# Stepwise mutation of an antibody Fv against Deferribacter acylphosphatase

The target was acylphosphatase from Deferribacter.

Target sequence: MYKRLHAVVFGKVQGVGYRAFIYDKALSLGLKGFVKNLPDGTVEIEAEGDEIYLFQLLDKAKKGTPLTNVTNVDFKIYDDLKGYTTFKIAY

Starting Fv (heavy chain H: and light chain L:, each numbered sequentially): VH: DVQLQESGPSLVKPSQTLSLTCSVTGDSITSDAWSWIRKFPGNRLEYMGYVSPNGSTDYNPSLKSRISITRDTSKNQYYLDLNSVTTEDTATYYCANGDLEYWGQGTLVTVSA VL: DIVLTQSPATLSVTPGNSVSLSCRASQSVGLLLHWYQQKSHESPRLLIKYALQRASGIPSRFSGSGSGTDFTLSINSVETEDFGMYFCQQSLTNIGTFGGGTKLEIK

Backbone model:
């Protein structure tokens, strides 16, 4: 089932390679969308693809990397698609 | 090939601290999160807690005042300390990675006078 | 806490027949539901991840279905090596929870 995930990631997640980590995982899962830093210190992820891979991305996003400290992930799954064709690090 | 192996005492007296070691091979301990799970008599599984790749921990609220999970990255090991044990802590203890895909063999720990 | 309720508690089956095991969550977990097999004197073995996907090396007679709150593990043509305990586990929360298990035994 092709869906859209929107998530906001809280914690020590900016300036520590987190967006590159999400980018690599999203590409390996065939997902389309973006990851970007928000002005409040959080990271926004939007991804479209098969729902099973969206949840796998979410699971990895919650665990993070050695340089990150993820304290919370707010997310929602949507049926409406924006039609992304690539996955990007956005600004 | 990630492999995990538990080690530690099989018998602990009430009120003491249960201390276990998990030795990890085939991957760096900083590449994943690492968990402790226990199985009580009667087949009930309980997720105890984990240490994340950055070294921070999260614990089951039912254990929060008694549990400590630590690691030694130079030995590629992580540890469970469970304080003030009672006979209700008798269980088979497993180490596992964060996704619970790789498990140790489990070690039975009996808490008895 | 997210409670996972597995039913039936025990399921007796003749090898060669098919069975379905149920796991129900007290609130939606999306697809963050996983199935484990545990035989006597062994550690748990991941069978199905993310509700639907067989783990590496798992025979095709095992399949998962469902999302949200209602999940099913199906075993087509049960083999003698399949007898044992089956657990579901949710990973939506950081400290995930397990179901109470279903024992699959020979009829």
């Amino acid at each position: 089932m092709y869906k859209r995930l929107h998530a906001v990631v809280f914690g020590k997640v900016q300036g520590v390679g987190y967006r590159a980590f999400i980018y690599d995982k999203a590409l390996s899962l065939g997902l389309k969308g973006f990851v970007k830093n928000l002005p409040d210190g959080t990271v926004e992820i939007e991804a479209e693809g098969d729902e099973i891979y969206l949840f796998q991305l979410l699971d990895k996003a919650k665990k993070g990397t050695p340089l990150t400290n993820v304290t919370n992930v707010d997310f929602k799954i949507y049926d409406d698609l924006k039609g992304y064709t690539t996955f990007k690090i956005a600004y | 090939d990630v492999q995990l192996q538990e080690s530690g005492p099989s018998l602990v007296k009430p009120s003491q601290t249960l201390s276990l070691t998990c030795s990890v091979t085939g991957d760096s301990i900083t590449s994943d999160a690492w968990s402790w799970i226990r199985k009580f008599p009667g087949n009930r599984l309980e997720y105890m807690g984990y240490v994340s790749p950055n070294g921070s921990t999260d614990y089951n609220p039912s254990l929060k005042s008694r549990i400590s999970i630590t690691r030694d990255t130079s030995k590629n090991q992580y540890y469970l300390d469970l304080n003030s044990v009672t006979t209700e802590d008798t269980a088979t203890y497993y180490c596992a990675n964060g996704d619970l895909e790789y498990w140790g063999q489990g070690t039975l720990v009996t808490v008895s006078a | 806490d997210i409670v996972l309720t597995q039913s039936p508690a025990t399921l007796s089956v003749t090898p060669g027949n098919s069975v379905s095991l149920s796991c129900r969550a007290s609130q939606s977990v999306g697809l963050l539901l996983h199935w484990y097999q545990q035989k006597s004197h062994e550690s748990p073995r991941l069978l199905i991840k993310y509700a639907l996907q067989r783990a590496s090396g798992i025979p095709s007679r095992f399949s998962g279905s469902g999302s949200g709150t209602d999940f099913t593990l199906s075993i087509n043509s049960v083999e003698t090596e399949d007898f044992g305990m089956y657990f579901c586990q949710q990973s939506l929360t950081n400290i995930g929870t397990f179901g109470g298990g279903t024992k699959l035994e020979i009829k």

All structures and rankings were computed, so statements about binding are predictions rather than measurements.

## 1. H:Asn54Ser

The first step shortened H:Asn54 in CDR-H2, which lay against target loop residues Pro66, Thr68 and Asn69 and hydrogen-bonded to the Thr68 backbone. The variant ranked better than the starting design and became the parent sequence. Serine retained the hydrogen bond and the Pro66 contact while giving up the other packing. A small polar residue probably made the same bond with less crowding.

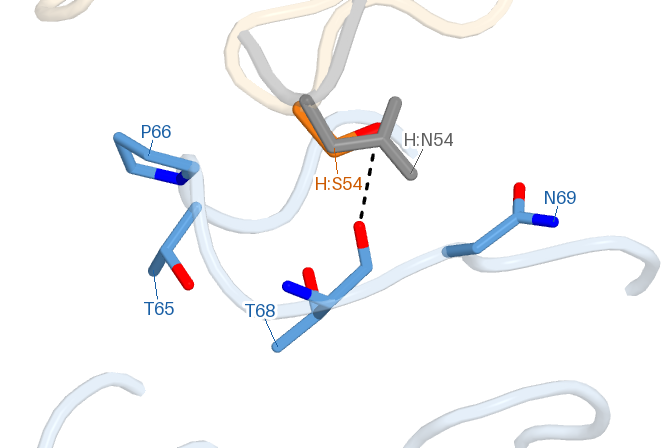
H:Asn54Ser near target Thr65, Pro66, Thr68 and Asn69, with the old side chain gray, the new one orange and target residues blue. Each close-up shows one of several predicted models, with close polar atoms joined by dashes; only those that persist from model to model count as bonds in the text.

## 2. H:Asp99Ser

H:Asp99 in CDR-H3 formed salt bridges with target Lys60 and Lys63, although it also sat near the like-charged Asp59. With serine in its place, the design ranked far worse, and the mutation was discarded. No reliable binding arrangement was predicted. Attraction to the lysines apparently outweighed any repulsion from Asp59, and a neutral hydroxyl could not replace it.

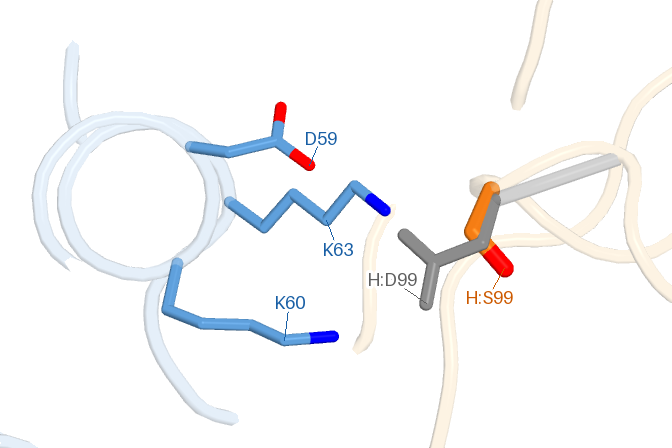
H:Asp99Ser, overlaid on the parent's pose, with target Asp59, Lys60 and Lys63.

## 3. H:Ser54Arg

Arginine replaced H:Ser54, which touched target Pro66 and bonded to the Thr68 backbone. This variant ranked far worse, leaving the parent sequence unchanged. The model could not place the Fv on the target with confidence. A long, positively charged side chain may have been hard to accommodate where serine had sat close to the loop.

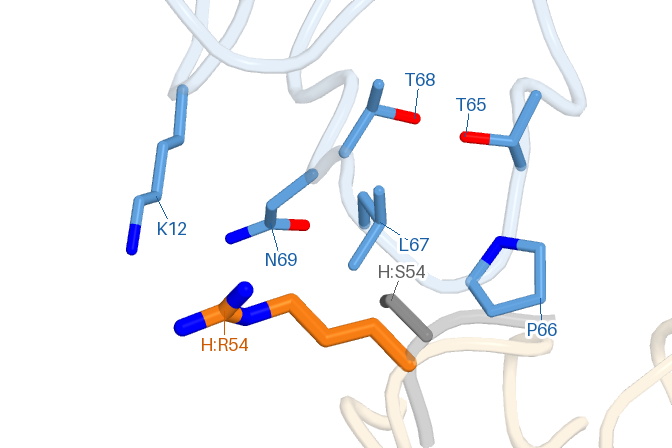
H:Ser54Arg with target Lys12, Thr65, Pro66, Leu67, Thr68 and Asn69.

## 4. H:Gly98Lys

This mutation added a long, basic side chain in CDR-H3, where H:Gly98 had no consistent contact with the target. The result ranked better and was carried forward. Lysine made no consistent contact either. Elsewhere, L:Leu52 began to touch target Ile52, and H:Asp99 lost its salt bridge to Lys60. These changes did not clearly explain the gain, which may have come indirectly through the loop's conformation.

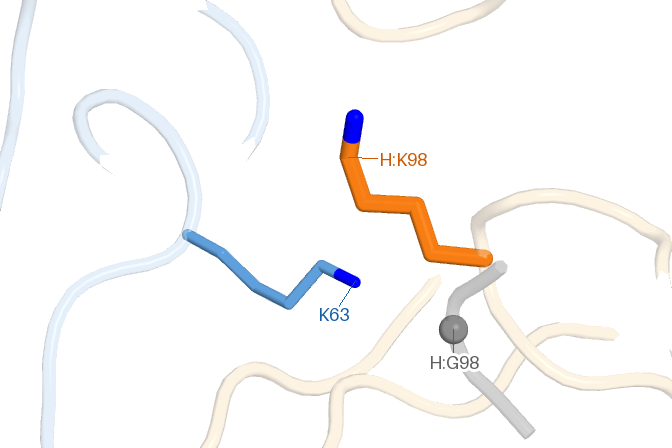
H:Gly98Lys beside target Lys63.

## 5. L:Leu32Ile

L:Leu32 in CDR-L1, which rested against Phe55 on a target helix, was exchanged for its isomer. The exchange ranked far worse and was not kept. Isoleucine still touched Phe55, so the contacts alone did not account for the drop. It branches closer to the backbone than leucine does, which may have disturbed the local fit.

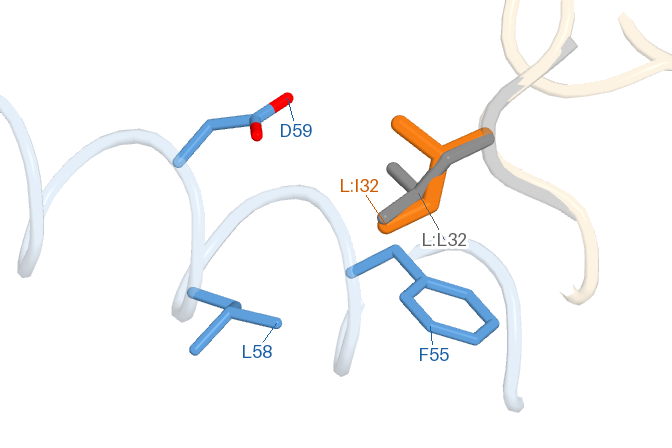
L:Leu32Ile with target Phe55, Leu58 and Asp59.

## 6. H:Ser56Asn

In CDR-H2, H:Ser56 hydrogen-bonded to target Asn69. Substituting asparagine left the ranking about level, and the parent sequence kept its serine. The amide preserved the bond and added packing against Asn69. Either polar side chain seemed adequate, with the extra contact bringing no evident benefit.

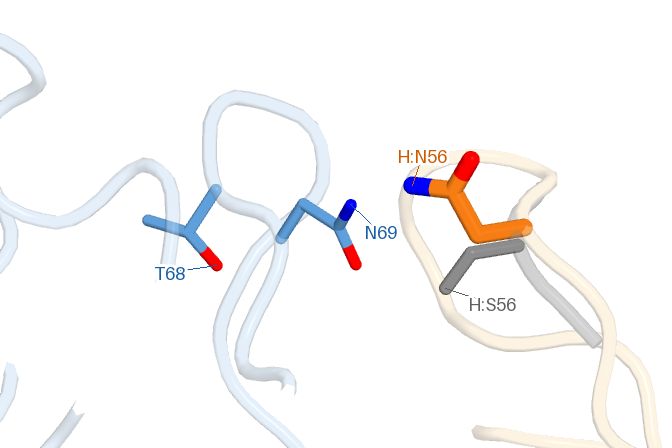
H:Ser56Asn with target Thr68 and Asn69.

## 7. H:Ser54Gln

Glutamine was tested in place of H:Ser54, which contacted target Pro66 and the Thr68 backbone. It ranked worse and was set aside.

The new residue bonded to the backbones of target Thr65 and Thr68 and lay against Pro66, Thr68 and Asn69, while L:Ser91 gained a backbone hydrogen bond to Lys62. However, H:Ala33 lost contact with target Lys63, and H:Pro53 with Lys63 and Thr65. The longer side chain may have made its own contacts at the expense of its neighbours' fit.

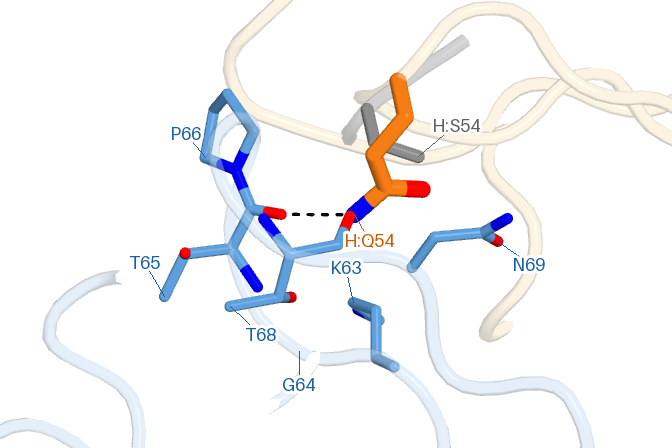
H:Ser54Gln with target Lys63, Gly64, Thr65, Pro66, Thr68 and Asn69.

## 8. H:Pro53Leu

H:Pro53 in CDR-H2 sat against target Lys63, Thr65 and Pro66, where the helix gives way to a loop. The leucine variant ranked better and became the parent sequence.

Leucine touched the same residues. L:Ser91 gained a backbone hydrogen bond to target Lys62, whereas the contacts of H:Ala33 with Lys63 and L:Leu52 with Ile52 disappeared. A larger, more flexible nonpolar side chain may have covered this surface more closely, although release of proline's backbone constraint could also have contributed.

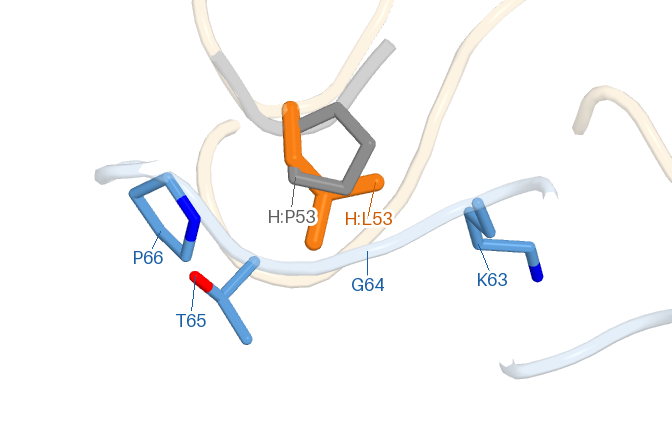
H:Pro53Leu with target Lys63, Gly64, Thr65 and Pro66.

## 9. L:Tyr50Met

L:Tyr50 in CDR-L2 spanned target helix residues Ile52, Phe55, Gln56 and Asp59 and hydrogen-bonded to Asp59. Methionine here ranked far worse, so tyrosine stayed. The replacement reached the same residues but made no hydrogen bond. The site probably needed the hydroxyl, the flat aromatic ring or both, and this mutation did not separate their contributions.

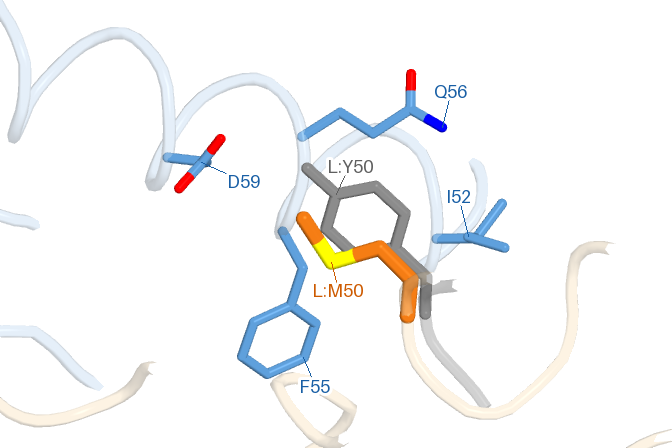
L:Tyr50Met with target Ile52, Phe55, Gln56 and Asp59.

## 10. H:Leu53Met

Methionine was substituted for H:Leu53, which covered target Lys63, Thr65 and Pro66. The two designs ranked about the same, and leucine was retained. Methionine preserved those contacts and also reached Gly64. The position appeared to accept nonpolar side chains of similar size, whether branched or straight.

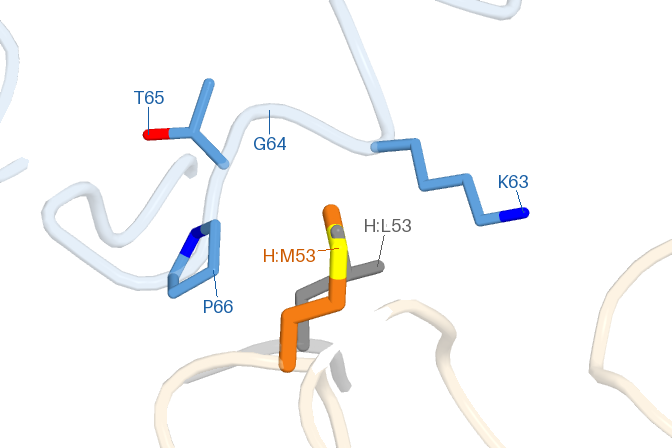
H:Leu53Met with target Lys63, Gly64, Thr65 and Pro66.

## 11. L:Ser91Glu

L:Ser91 in CDR-L3 made a backbone hydrogen bond to target Lys62. Introducing glutamate gave a design that ranked far worse and was dropped. The backbone bond survived, but the new carboxylate lay near target Asp59. Repulsion between these negative charges was the likely cause, perhaps compounded by the added bulk.

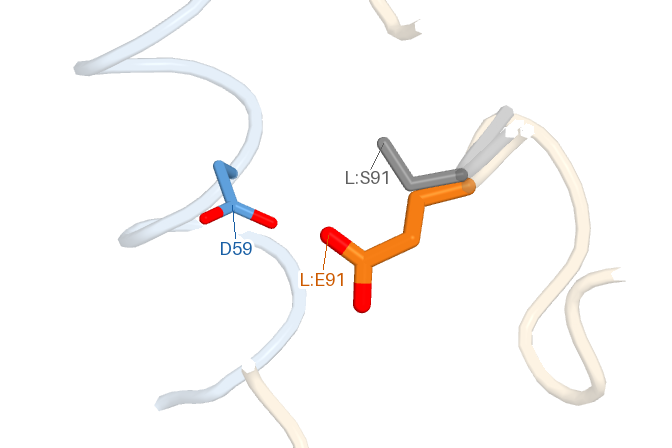
L:Ser91Glu beside target Asp59.

## 12. L:Leu32Val

This step put the smaller valine in place of L:Leu32, which contacted target Phe55. The variant ranked far worse, and the parent sequence stood. Its position on the target could not be predicted reliably. Valine shares isoleucine's branching next to the backbone, so the two results suggested that this site depended on leucine's shape as well as its hydrophobicity.

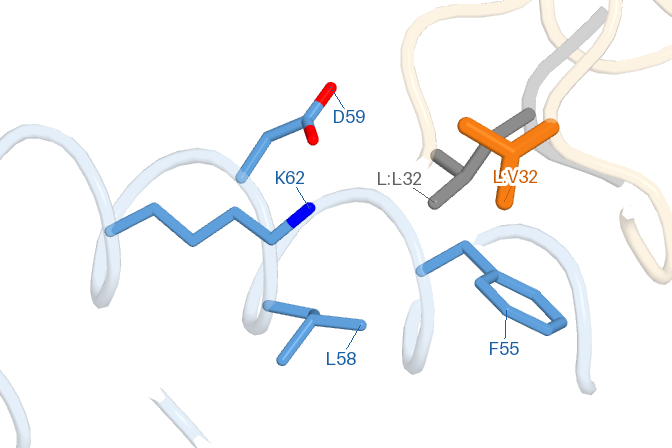
L:Leu32Val, overlaid on the parent's pose, with target Phe55, Leu58, Asp59 and Lys62.

## 13. H:Ser54Gln

Glutamine was tested again, now beside H:Leu53, in a parent sequence where H:Ser54 bonded to the target Thr68 backbone. It ranked worse and was not adopted.

Glutamine bonded to the target Thr65 and Thr68 backbones and touched Pro66 and Thr68. H:Ser56 lost its hydrogen bond to Asn69, and H:Asp99 was no longer close to Asp59. As in step 7, a neighbouring interaction was lost, consistent with a longer residue shifting CDR-H2 against the target loop.

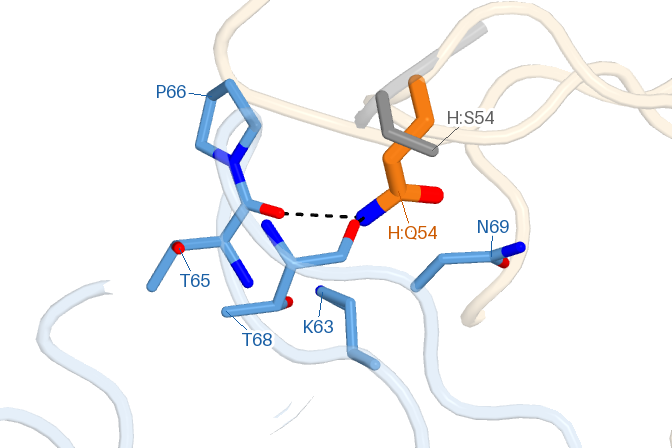
H:Ser54Gln with target Lys63, Thr65, Pro66, Thr68 and Asn69.

## 14. L:Gly30Tyr

L:Gly30 in CDR-L1, which only grazed target Phe55, was changed to tyrosine. The variant ranked better and took over as the parent sequence. The ring lay against Phe55 on the target helix and Phe75 and Ile77 on a strand. Covering this hydrophobic patch, which glycine had no side chain to reach, probably outweighed the accompanying loss of the backbone bond between L:Ser91 and target Lys62.

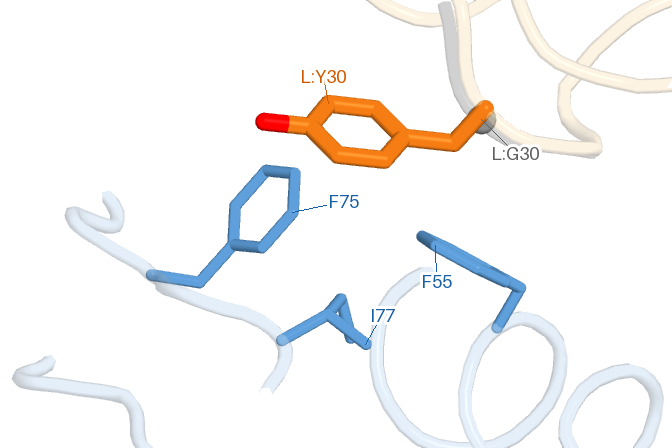
L:Gly30Tyr with target Phe55, Phe75 and Ile77.

## 15. L:Leu92Trp

L:Leu92 in CDR-L3 touched target Phe75 and made a backbone hydrogen bond to Lys62. Enlarging it to tryptophan produced a variant that ranked far worse and was discarded. Both interactions persisted, but L:Tyr30 lost contact with target Ile77. The bulky indole may have competed with that tyrosine for room around Phe75.

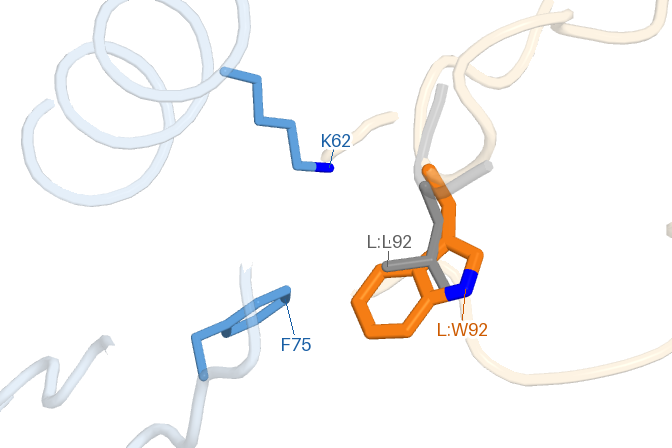
L:Leu92Trp with target Lys62 and Phe75.

## 16. H:Leu53Asp

Aspartate replaced H:Leu53, which lay against target Lys63, Thr65 and Pro66. The design ranked far worse, so leucine remained. The prediction gave no dependable arrangement for the complex. Despite the nearby lysine, this surface seemed to favor nonpolar cover, which proline, leucine and methionine could supply and a short, charged side chain could not.

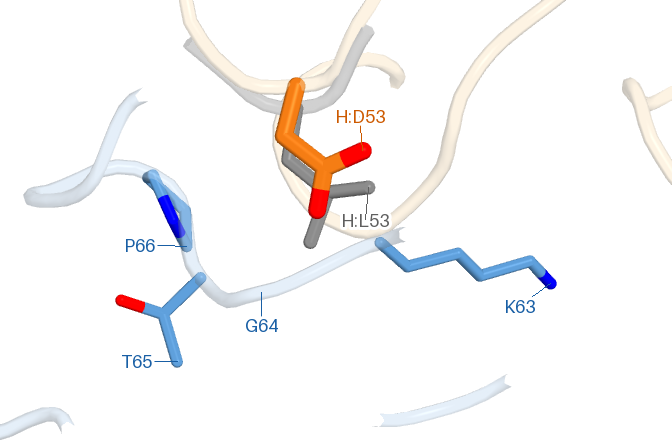
H:Leu53Asp with target Lys63, Gly64, Thr65 and Pro66.

## Final design and target preferences

The best design came from step 14 and carried H:Pro53Leu/H:Asn54Ser/H:Gly98Lys/L:Gly30Tyr. It ranked far better than the starting Fv, and its interface was predicted with confidence.

Final sequence: VH: DVQLQESGPSLVKPSQTLSLTCSVTGDSITSDAWSWIRKFPGNRLEYMGYVSLSGSTDYNPSLKSRISITRDTSKNQYYLDLNSVTTEDTATYYCANKDLEYWGQGTLVTVSA VL: DIVLTQSPATLSVTPGNSVSLSCRASQSVYLLLHWYQQKSHESPRLLIKYALQRASGIPSRFSGSGSGTDFTLSINSVETEDFGMYFCQQSLTNIGTFGGGTKLEIK

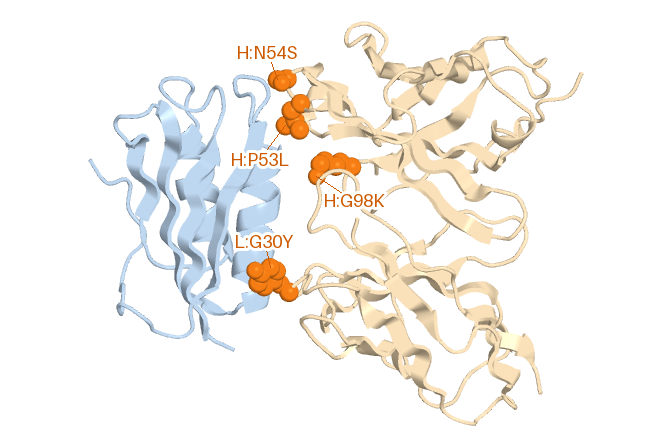
The final complex, with the target pale blue, the binder pale orange and side chains that differ from the start as orange spheres.

On the light chain, the predictions favored well-fitted hydrophobic cover around target Phe55. This meant an aromatic L:Tyr30 reaching Phe75 and Ile77, leucine at L:32 against Phe55, and leucine at L:92 beside Phe75. L:Tyr50 supplied both a ring along the helix and a hydrogen bond to Asp59. L:Leu31 touched target Glu51, Ile52 and Phe55, and L:Gln53 bonded to Gln56, but neither was varied.

On the heavy chain, the predictions favored leucine or methionine at H:53 against target Lys63, Thr65 and Pro66, a small serine at H:54 bonded to the Thr68 backbone, and serine or asparagine at H:56 bonded to Asn69. An acidic residue was preferred at H:99, which formed a salt bridge with target Lys63, as did the untested H:Asp32. Lysine was favored over glycine at H:98 without a direct contact to explain it.

The predictions argued against branching next to the backbone at L:32, long side chains at H:54, tryptophan at L:92, methionine at L:50 and serine at H:99. Negative charge depended on placement: it was favored at H:99, within reach of target Lys63, but disfavored at H:53 and at L:91 beside Asp59. Extra contacts alone did not ensure a better ranking, particularly when neighbouring residues lost theirs.